Biochemist: The target is an Slp family lipoprotein from Xanthomonadales: MTRLAALLFSTLLLAGCVSAPKALQGDFAPIEPGQAARDGRVGERVRWGGRVVRVEPLADRSCFEVVGIRVGSDGRPLARDDGSTGRFLACRAGFYDPEVFLPGREVTISGAIEGYETRKVGEYDYRYPRLAADVVLLWPERRDVDVIVERYPVWW

The starting minibinder is: QPEYGNPYMAVIVEDDDGDIKVVAAYSGEEVEEYMKHYNGMVVAFPTEKEMLEFIEEVEEELKQ

Predicted complex (target, then binder):
């Protein structure tokens, strides 16, 4: 009881200090994909989370198409966010196997905005900010049981 | 170091005993093999050096 209360109390008092995995730490511009698409922020470094739409292996790199979702202080996309932060692309050298990075999986990607690309979403022309990705993190699948079961996270 | 090959991936899994393990993977097939048995997290890096440094950091944090 006392240790659990102390842990909860500490996290509430230090909400801004609950940190992402070290690979995702750094200084990032406080902008979302939709805002970046409007404002022309090439060169700025960002950390964006979301759900994978697809991975496209190309000749010299792979590109992730992601529907952005606001991240919590741990860097993970919020499970019950009501809206998208905007769509983005993130590209990185290497072959990223689409059988590992399946549609619907949660990712957080950091990198610099390198440009923009217009793609169709249905019949709508959508302007995607495109990242030169430094880190691609695939989060574990969430448990399917919609029961409040306290589980300790893999990396506290 | 592959020119166009699988990225360097750190796979972090929780085994059946609840213990956390971190392993290097060099192909999607290796990652799928780990993920077939365990739920986990994958972090991809542009270089093996960065992956191995991350793995060392995770292993150090797992020491209690």

Structural biologist: Every structure and binding effect we discuss is a computational prediction, not a measurement.

Biochemist: What does Asn6Trp + Gly40Tyr + Pro46Ile do to the binder?

Structural biologist: These loop residues only graze the target: Asn6 at Phe95, Gly40 around Arg105 and Pro140, and Pro46 at Arg92 and Asp134. Predicted affinity is much lower, and the candidate has no reliable placement. The loops may not accommodate the added bulk, but no single mutation can be blamed.

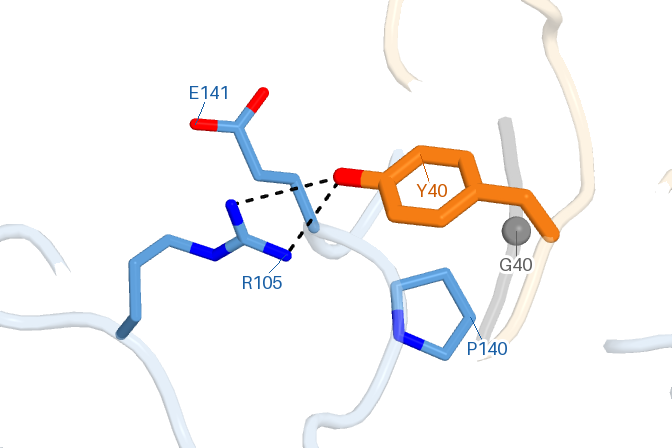
Gly40Tyr is shown with the old residue in gray, the new in orange, and target Arg105, Pro140 and Glu141 in blue. The close-ups each come from a single predicted structure, whose polar contacts are dashed; the text goes by what most predictions agree on, which may be fewer bonds.

Biochemist: How about Met41Lys?

Structural biologist: Met41, on the binder's third strand, nestles among target Leu137, Trp139, Pro140 and Trp155. The mutation sharply lowers predicted affinity and leaves the binding mode uncertain. Burying a charge in that nonpolar patch is probably costly.

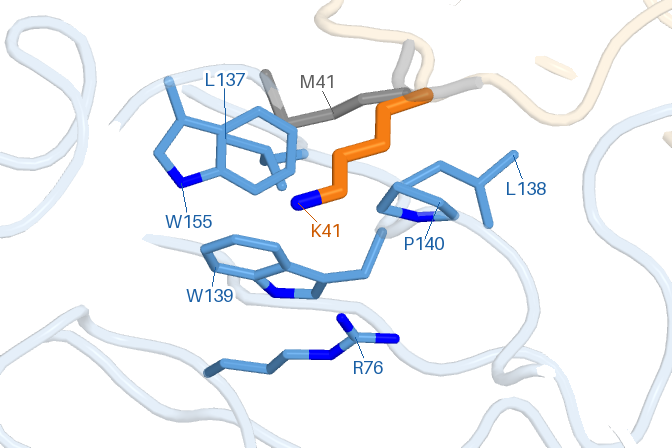
Met41Lys is overlaid on the earlier pose, with target Leu137, Trp139, Pro140 and Trp155.

Biochemist: And Pro7Tyr + Asn39Tyr + Ala44Glu?

Structural biologist: Binder Pro7 and Ala44 both touch target Tyr96, and Ala44 pairs its backbone with target Val136. The binder's loop residue Asn39 meets target Pro140 and hydrogen-bonds to the backbone of Glu141. Predicted affinity is far lower, with no dependable complex. A glutamate crowded against Tyr96 is one possible cause.

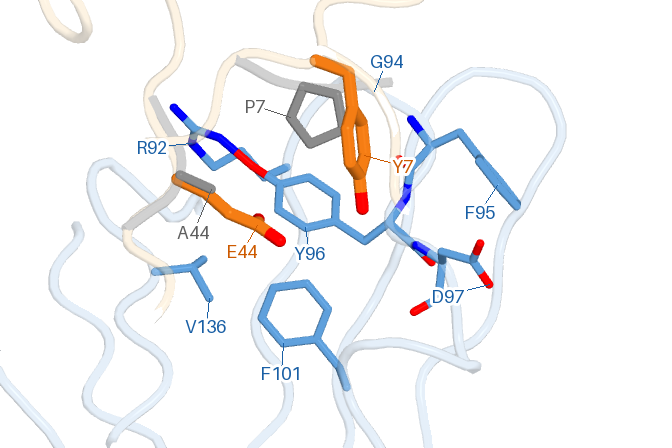
Pro7Tyr and Ala44Glu are superimposed on the earlier pose near target Phe95, Tyr96 and Val136.

Biochemist: What about Asn39Phe alone?

Structural biologist: That replaces the same link to target Pro140 and Glu141. Predicted affinity is lower, and the new contacts are uncertain. Phenylalanine's side chain cannot make asparagine's hydrogen bond, which may explain the loss.

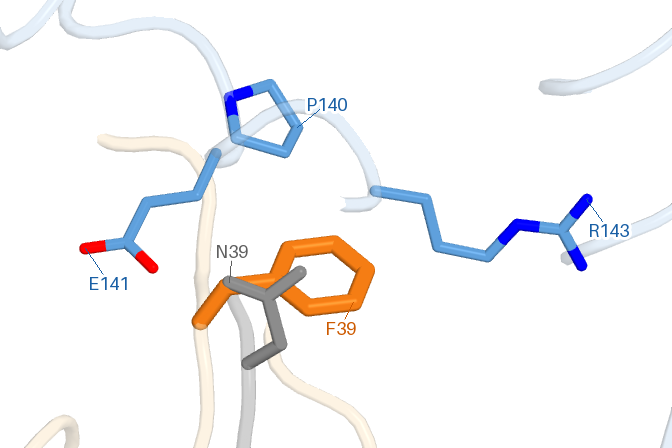
Asn39Phe appears with target Pro140, Glu141 and Arg143.

Biochemist: What happens with Gly28Leu + Val31Glu + Phe45Leu?

Structural biologist: In the binder's first helix, Gly28 skims target Asp97 and Val100, while Val31 rests on Val100. Phe45, on the third strand, meets target Ala23 and hydrogen-bonds through its backbone to Arg92. This candidate has lower predicted affinity and no settled orientation. I suspect the glutamate, which trades a nonpolar contact for negative charge near an acidic target loop.

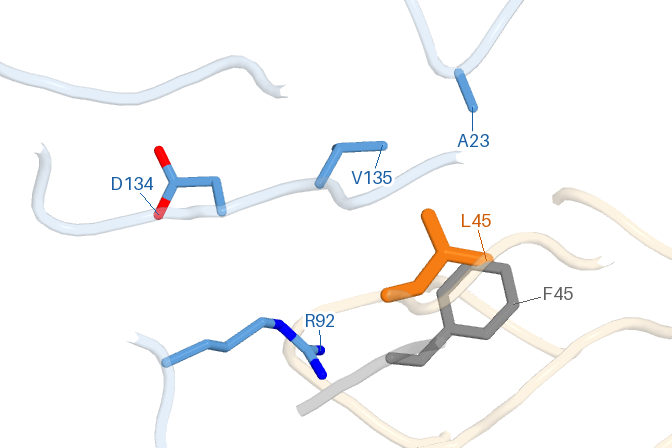
Phe45Leu is drawn with target Ala23, Arg92, Asp134 and Val135.

Biochemist: And Gly28Lys?

Structural biologist: Again, the glycine lies just within reach of target Asp97 and Val100. Predicted affinity comes out much lower, without a trustworthy arrangement. Lysine would complement the nearby acids, so perhaps there is simply no room for a long side chain.

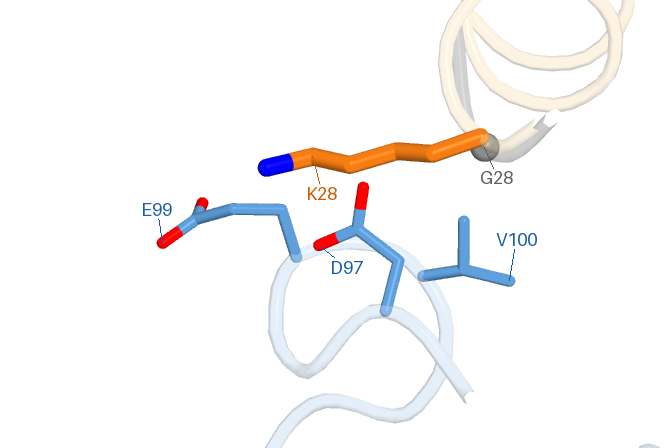
Gly28Lys is laid over the earlier pose beside target Asp97, Glu99 and Val100.

Biochemist: How does Asn39Tyr + Met41Glu + Phe54Ala fare?

Structural biologist: Binder Asn39 and Met41 engage the patch around target Pro140, and Phe54, in the second helix, touches target Ala23. Predicted affinity is far lower, and the docking is unresolved. As with lysine, a charge at binder position 41 is a plausible cause, though the other mutations may contribute.

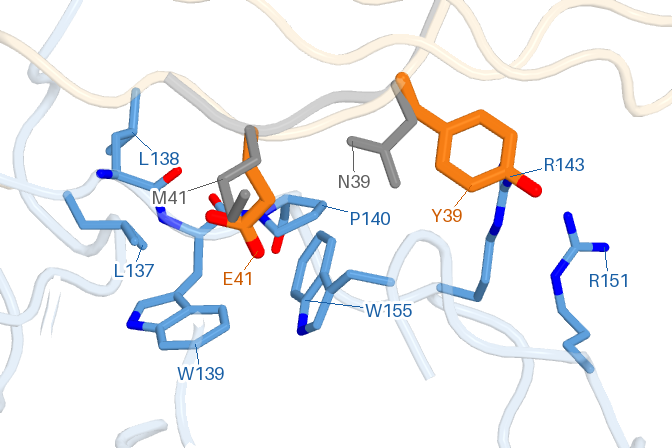
Asn39Tyr and Met41Glu are overlaid on the earlier pose with target Leu137, Trp139, Pro140 and Arg143.

Biochemist: What about Pro7Val + Val43Ile + Glu61Ile?

Structural biologist: Binder Pro7 touches target Tyr96, and Val43, on the third strand, touches target Leu137. Glu61, in the second helix, has no consistent partner. Predicted affinity is much higher, making this the current lead.

Val7 now meets target Gly94 as well as Tyr96, Ile43 retains Leu137, and Ile61 reaches target Leu7. Elsewhere, binder Tyr4, Met9 and Glu32 gain contacts with target Leu58, Tyr96 and Val100, respectively. Glu32 no longer sits close to target Glu99, and binder Asn39 loses Pro140. Broader nonpolar contact and less repulsion probably help, but the credit belongs to the set.

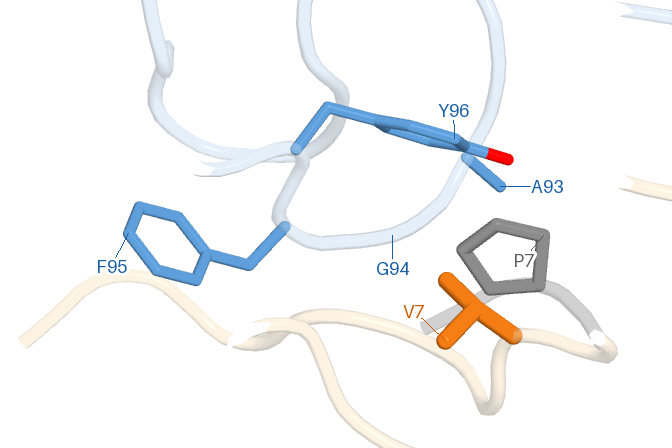
Pro7Val is shown with target Gly94, Phe95 and Tyr96, the old binder superimposed on the new pose.

Biochemist: From that lead, what does Glu3Lys + Ala44Pro + Ile61Tyr do?

Structural biologist: Binder Glu3, in a loop, brushes target Ala59 and Asp60. Ala44 pairs with target Val136, and Ile61 touches target Leu7. The result is much lower predicted affinity, with no credible placement. Proline lacks a backbone amide hydrogen, so it may break the strand pairing.

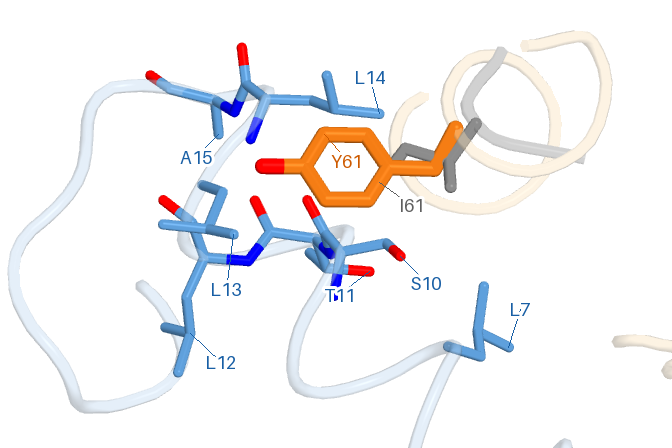
Ile61Tyr is laid onto the earlier pose near target Leu7, Ser10 and Thr11.

Biochemist: And Pro2Leu + Val42Pro + Ile43Phe?

Structural biologist: The binder's loop residue Pro2 contacts target Ala59. Val42 lies against target Leu138, their backbones hydrogen-bonded, and Ile43 meets target Leu137. Predicted affinity is again far lower, and the complex is poorly defined. Another proline in the pairing strand is my main suspect, although phenylalanine could also crowd the interface.

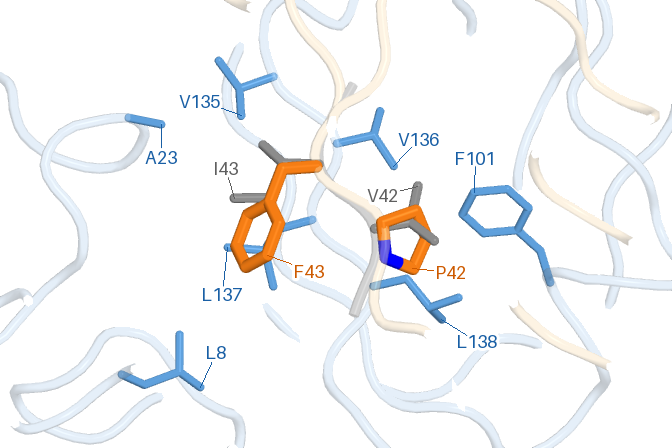
Val42Pro and Ile43Phe are overlaid on the earlier pose with target Val136, Leu137 and Leu138.

Biochemist: What happens with Glu14Leu?

Structural biologist: Glu14, on the binder's first strand, lies against target Arg3. This mutation lowers predicted affinity greatly. Leu14 reaches target Val147 and Ile148, and binder Asn39 gains target Arg143, so the new contacts do not explain it. An acid may be preferable near the target's arginines.

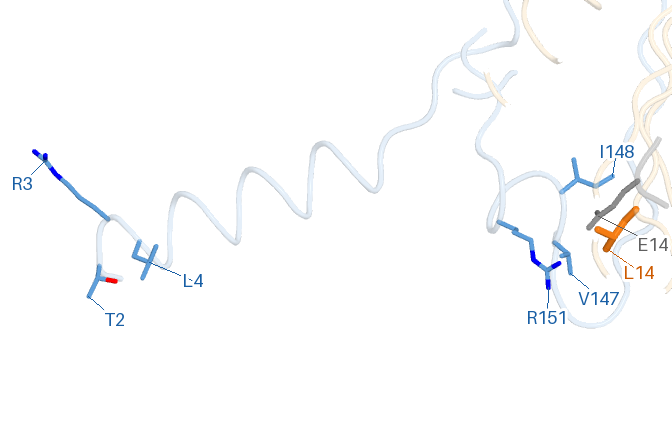
Glu14Leu appears with target Arg3, Val147, Ile148 and Arg151.

Biochemist: And Glu32Leu?

Structural biologist: Glu32, in the first helix, touches target Val100. Predicted affinity is far higher, and this candidate becomes the current lead. Leu32 contacts both target Glu99 and Val100. Binder Asn39 regains target Pro140, while Pro46 loses a backbone hydrogen bond to target Arg92. Leucine likely covers the valine while removing negative charge beside an acidic loop.

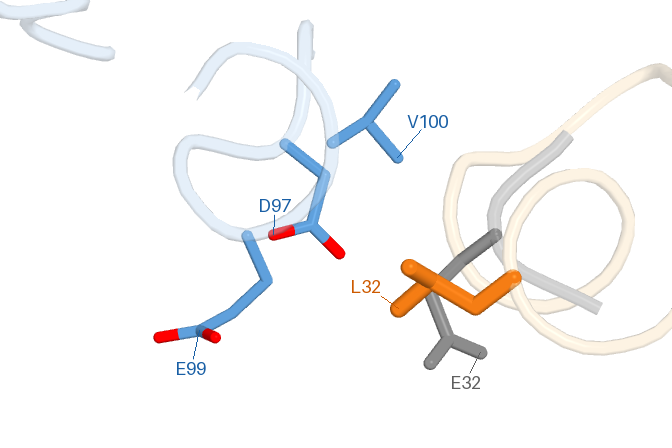
Glu32Leu is drawn with target Asp97, Glu99 and Val100.

Biochemist: How does Glu14Asp + Phe45Leu + Ile61Met compare?

Structural biologist: In the current lead, Glu14 and Ile61 lack persistent partners, while Phe45 touches target Ala23. Predicted affinity is about the same, so the lead stays. Asp14 reaches target Ile148, Met61 meets target Trp155 and Trp156, and Leu45 makes only glancing contacts. Binder Ile12 also gains Trp156, and Pro46 recovers its hydrogen bond. Gains and losses may cancel, and aspartate preserves the charge at position 14.

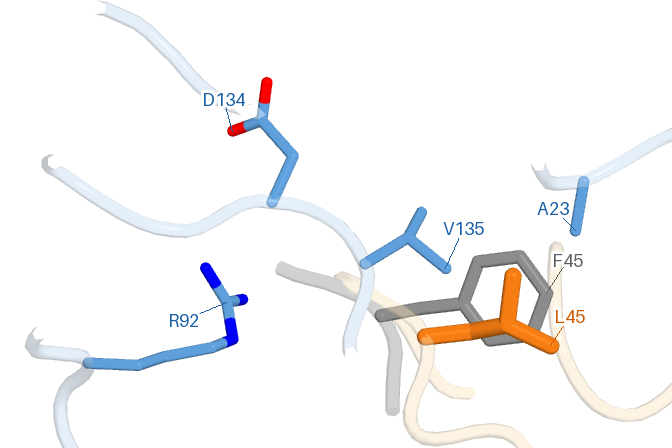
Phe45Leu is shown beside target Ala23, Arg92, Asp134 and Val135.

Biochemist: What about Glu57Ala?

Structural biologist: Glu57, in the second helix, forms a salt bridge with target Lys22. Predicted affinity hardly moves, and the mutation is not kept. Alanine has no lasting target contact. The bridge may contribute little because water competes for both charges.

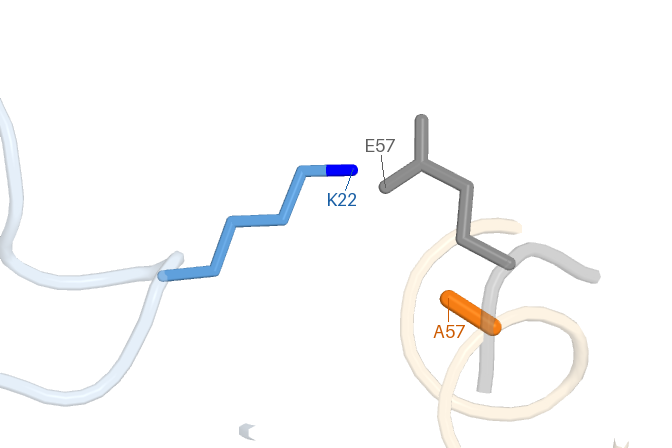
Glu57Ala appears with target Lys22.

Biochemist: And Gly18Trp?

Structural biologist: Gly18, on the second strand, makes no regular contact with the target. Predicted affinity is essentially unchanged, as is the current lead. Tryptophan reaches target Val147, but that contact may be too peripheral to matter.

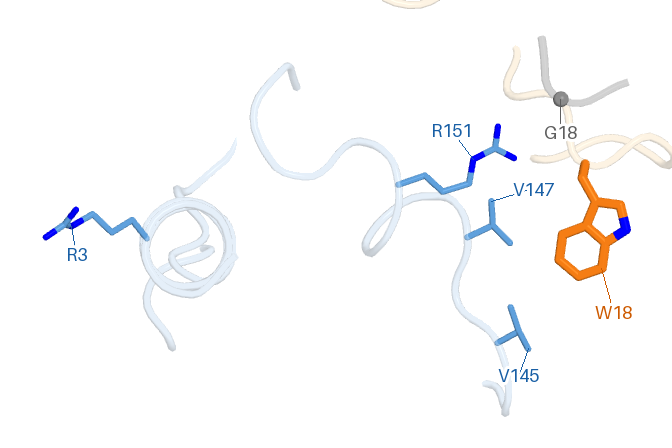
Gly18Trp is drawn with target Arg3, Val145, Val147 and Arg151.

Biochemist: What does Gly40Trp + Phe45Trp + Val58Met do?

Structural biologist: Binder Gly40 grazes target Arg105 and Leu138 through Pro140. Phe45 meets target Ala23, and Val58, in the second helix, has no stable partner. Predicted affinity is much lower. Trp40 presses against Arg105 and Leu138, Trp45 retains Ala23, and Met58 stays unengaged. Binder Asn39 loses its contacts with target Pro140 and Glu141, including the hydrogen bond, suggesting that bulk next door displaces it.

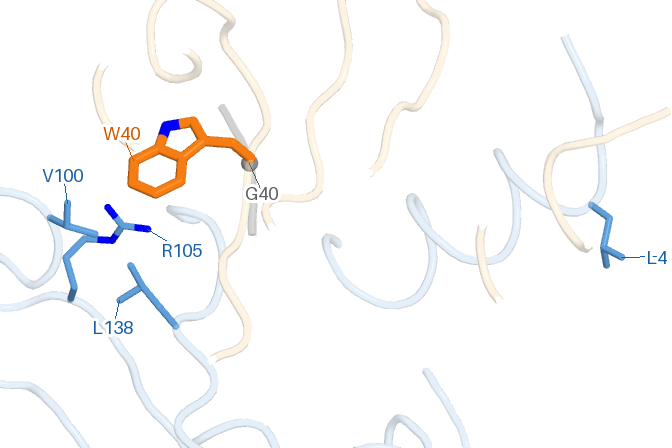
Gly40Trp is shown with target Val100, Arg105 and Leu138.

Biochemist: And Gly40Pro?

Structural biologist: It replaces the same glycine, lightly touching target Arg105 and Leu138 through Pro140. Predicted affinity is higher, and the candidate becomes the current lead. Proline keeps those faint contacts, while binder Met35 gains target Val100 and Ile43 gains target Ala23. It may stiffen the loop in a shape that seats the neighboring helix and strand.

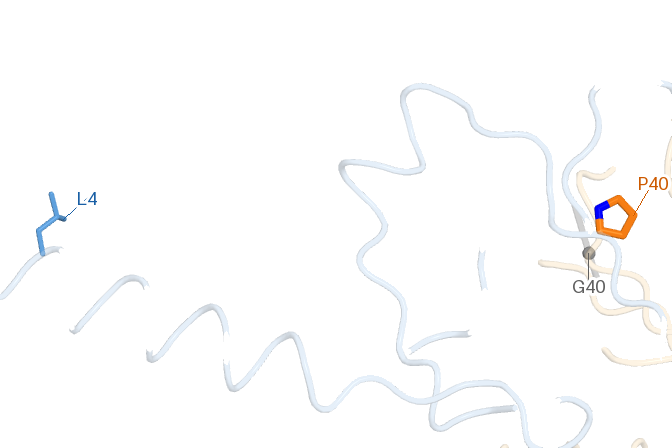
Gly40Pro appears with target Leu4.

Biochemist: Which candidate ranks best overall?

Structural biologist: The one carrying Pro7Val + Glu32Leu + Gly40Pro + Val43Ile + Glu61Ile. Its interface is confidently modelled, and its predicted affinity is far higher than the starting binder's.

Its sequence is: QPEYGNVYMAVIVEDDDGDIKVVAAYSGEEVLEYMKHYNPMVIAFPTEKEMLEFIEEVEEILKQ

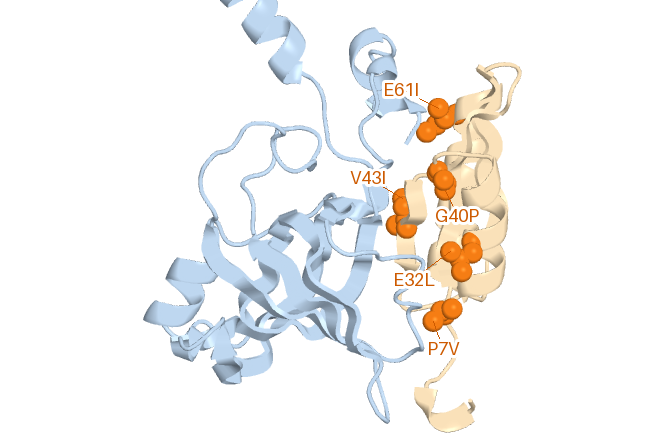
The whole final complex shows the target in pale blue and the binder in pale orange, with side chains that differ from the start as orange spheres.

Biochemist: So what does this target want from a binder?

Structural biologist: The predictions favor a nonpolar strand whose backbone, at binder Val42 and Ala44, pairs with target Leu138 and Val136. Along it, Met41 fills the patch around target Leu137 and Trp139, and Ile43 spans target Leu137 and Ala23. Just before that strand, they favor a hydrogen-bonding Asn39 and a compact, rigid Pro40.

They also favor nonpolar cover for target Val100, supplied by binder Val31, Leu32 and Met35, while binder Tyr4 and Val7 lie along target Gly94 to Tyr96. An acid at binder position 14 seems worth keeping, and in the final model Glu14 forms a salt bridge with target Arg151. Binder positions 18 and 57 appear more tolerant.

On the binder, the predictions disfavor lysine at 28 or 41, glutamate at 32, leucine at 14 and phenylalanine at 39. Proline at 42 or 44 and large aromatics at 40 also look unfavorable, though that evidence comes only from combined mutations.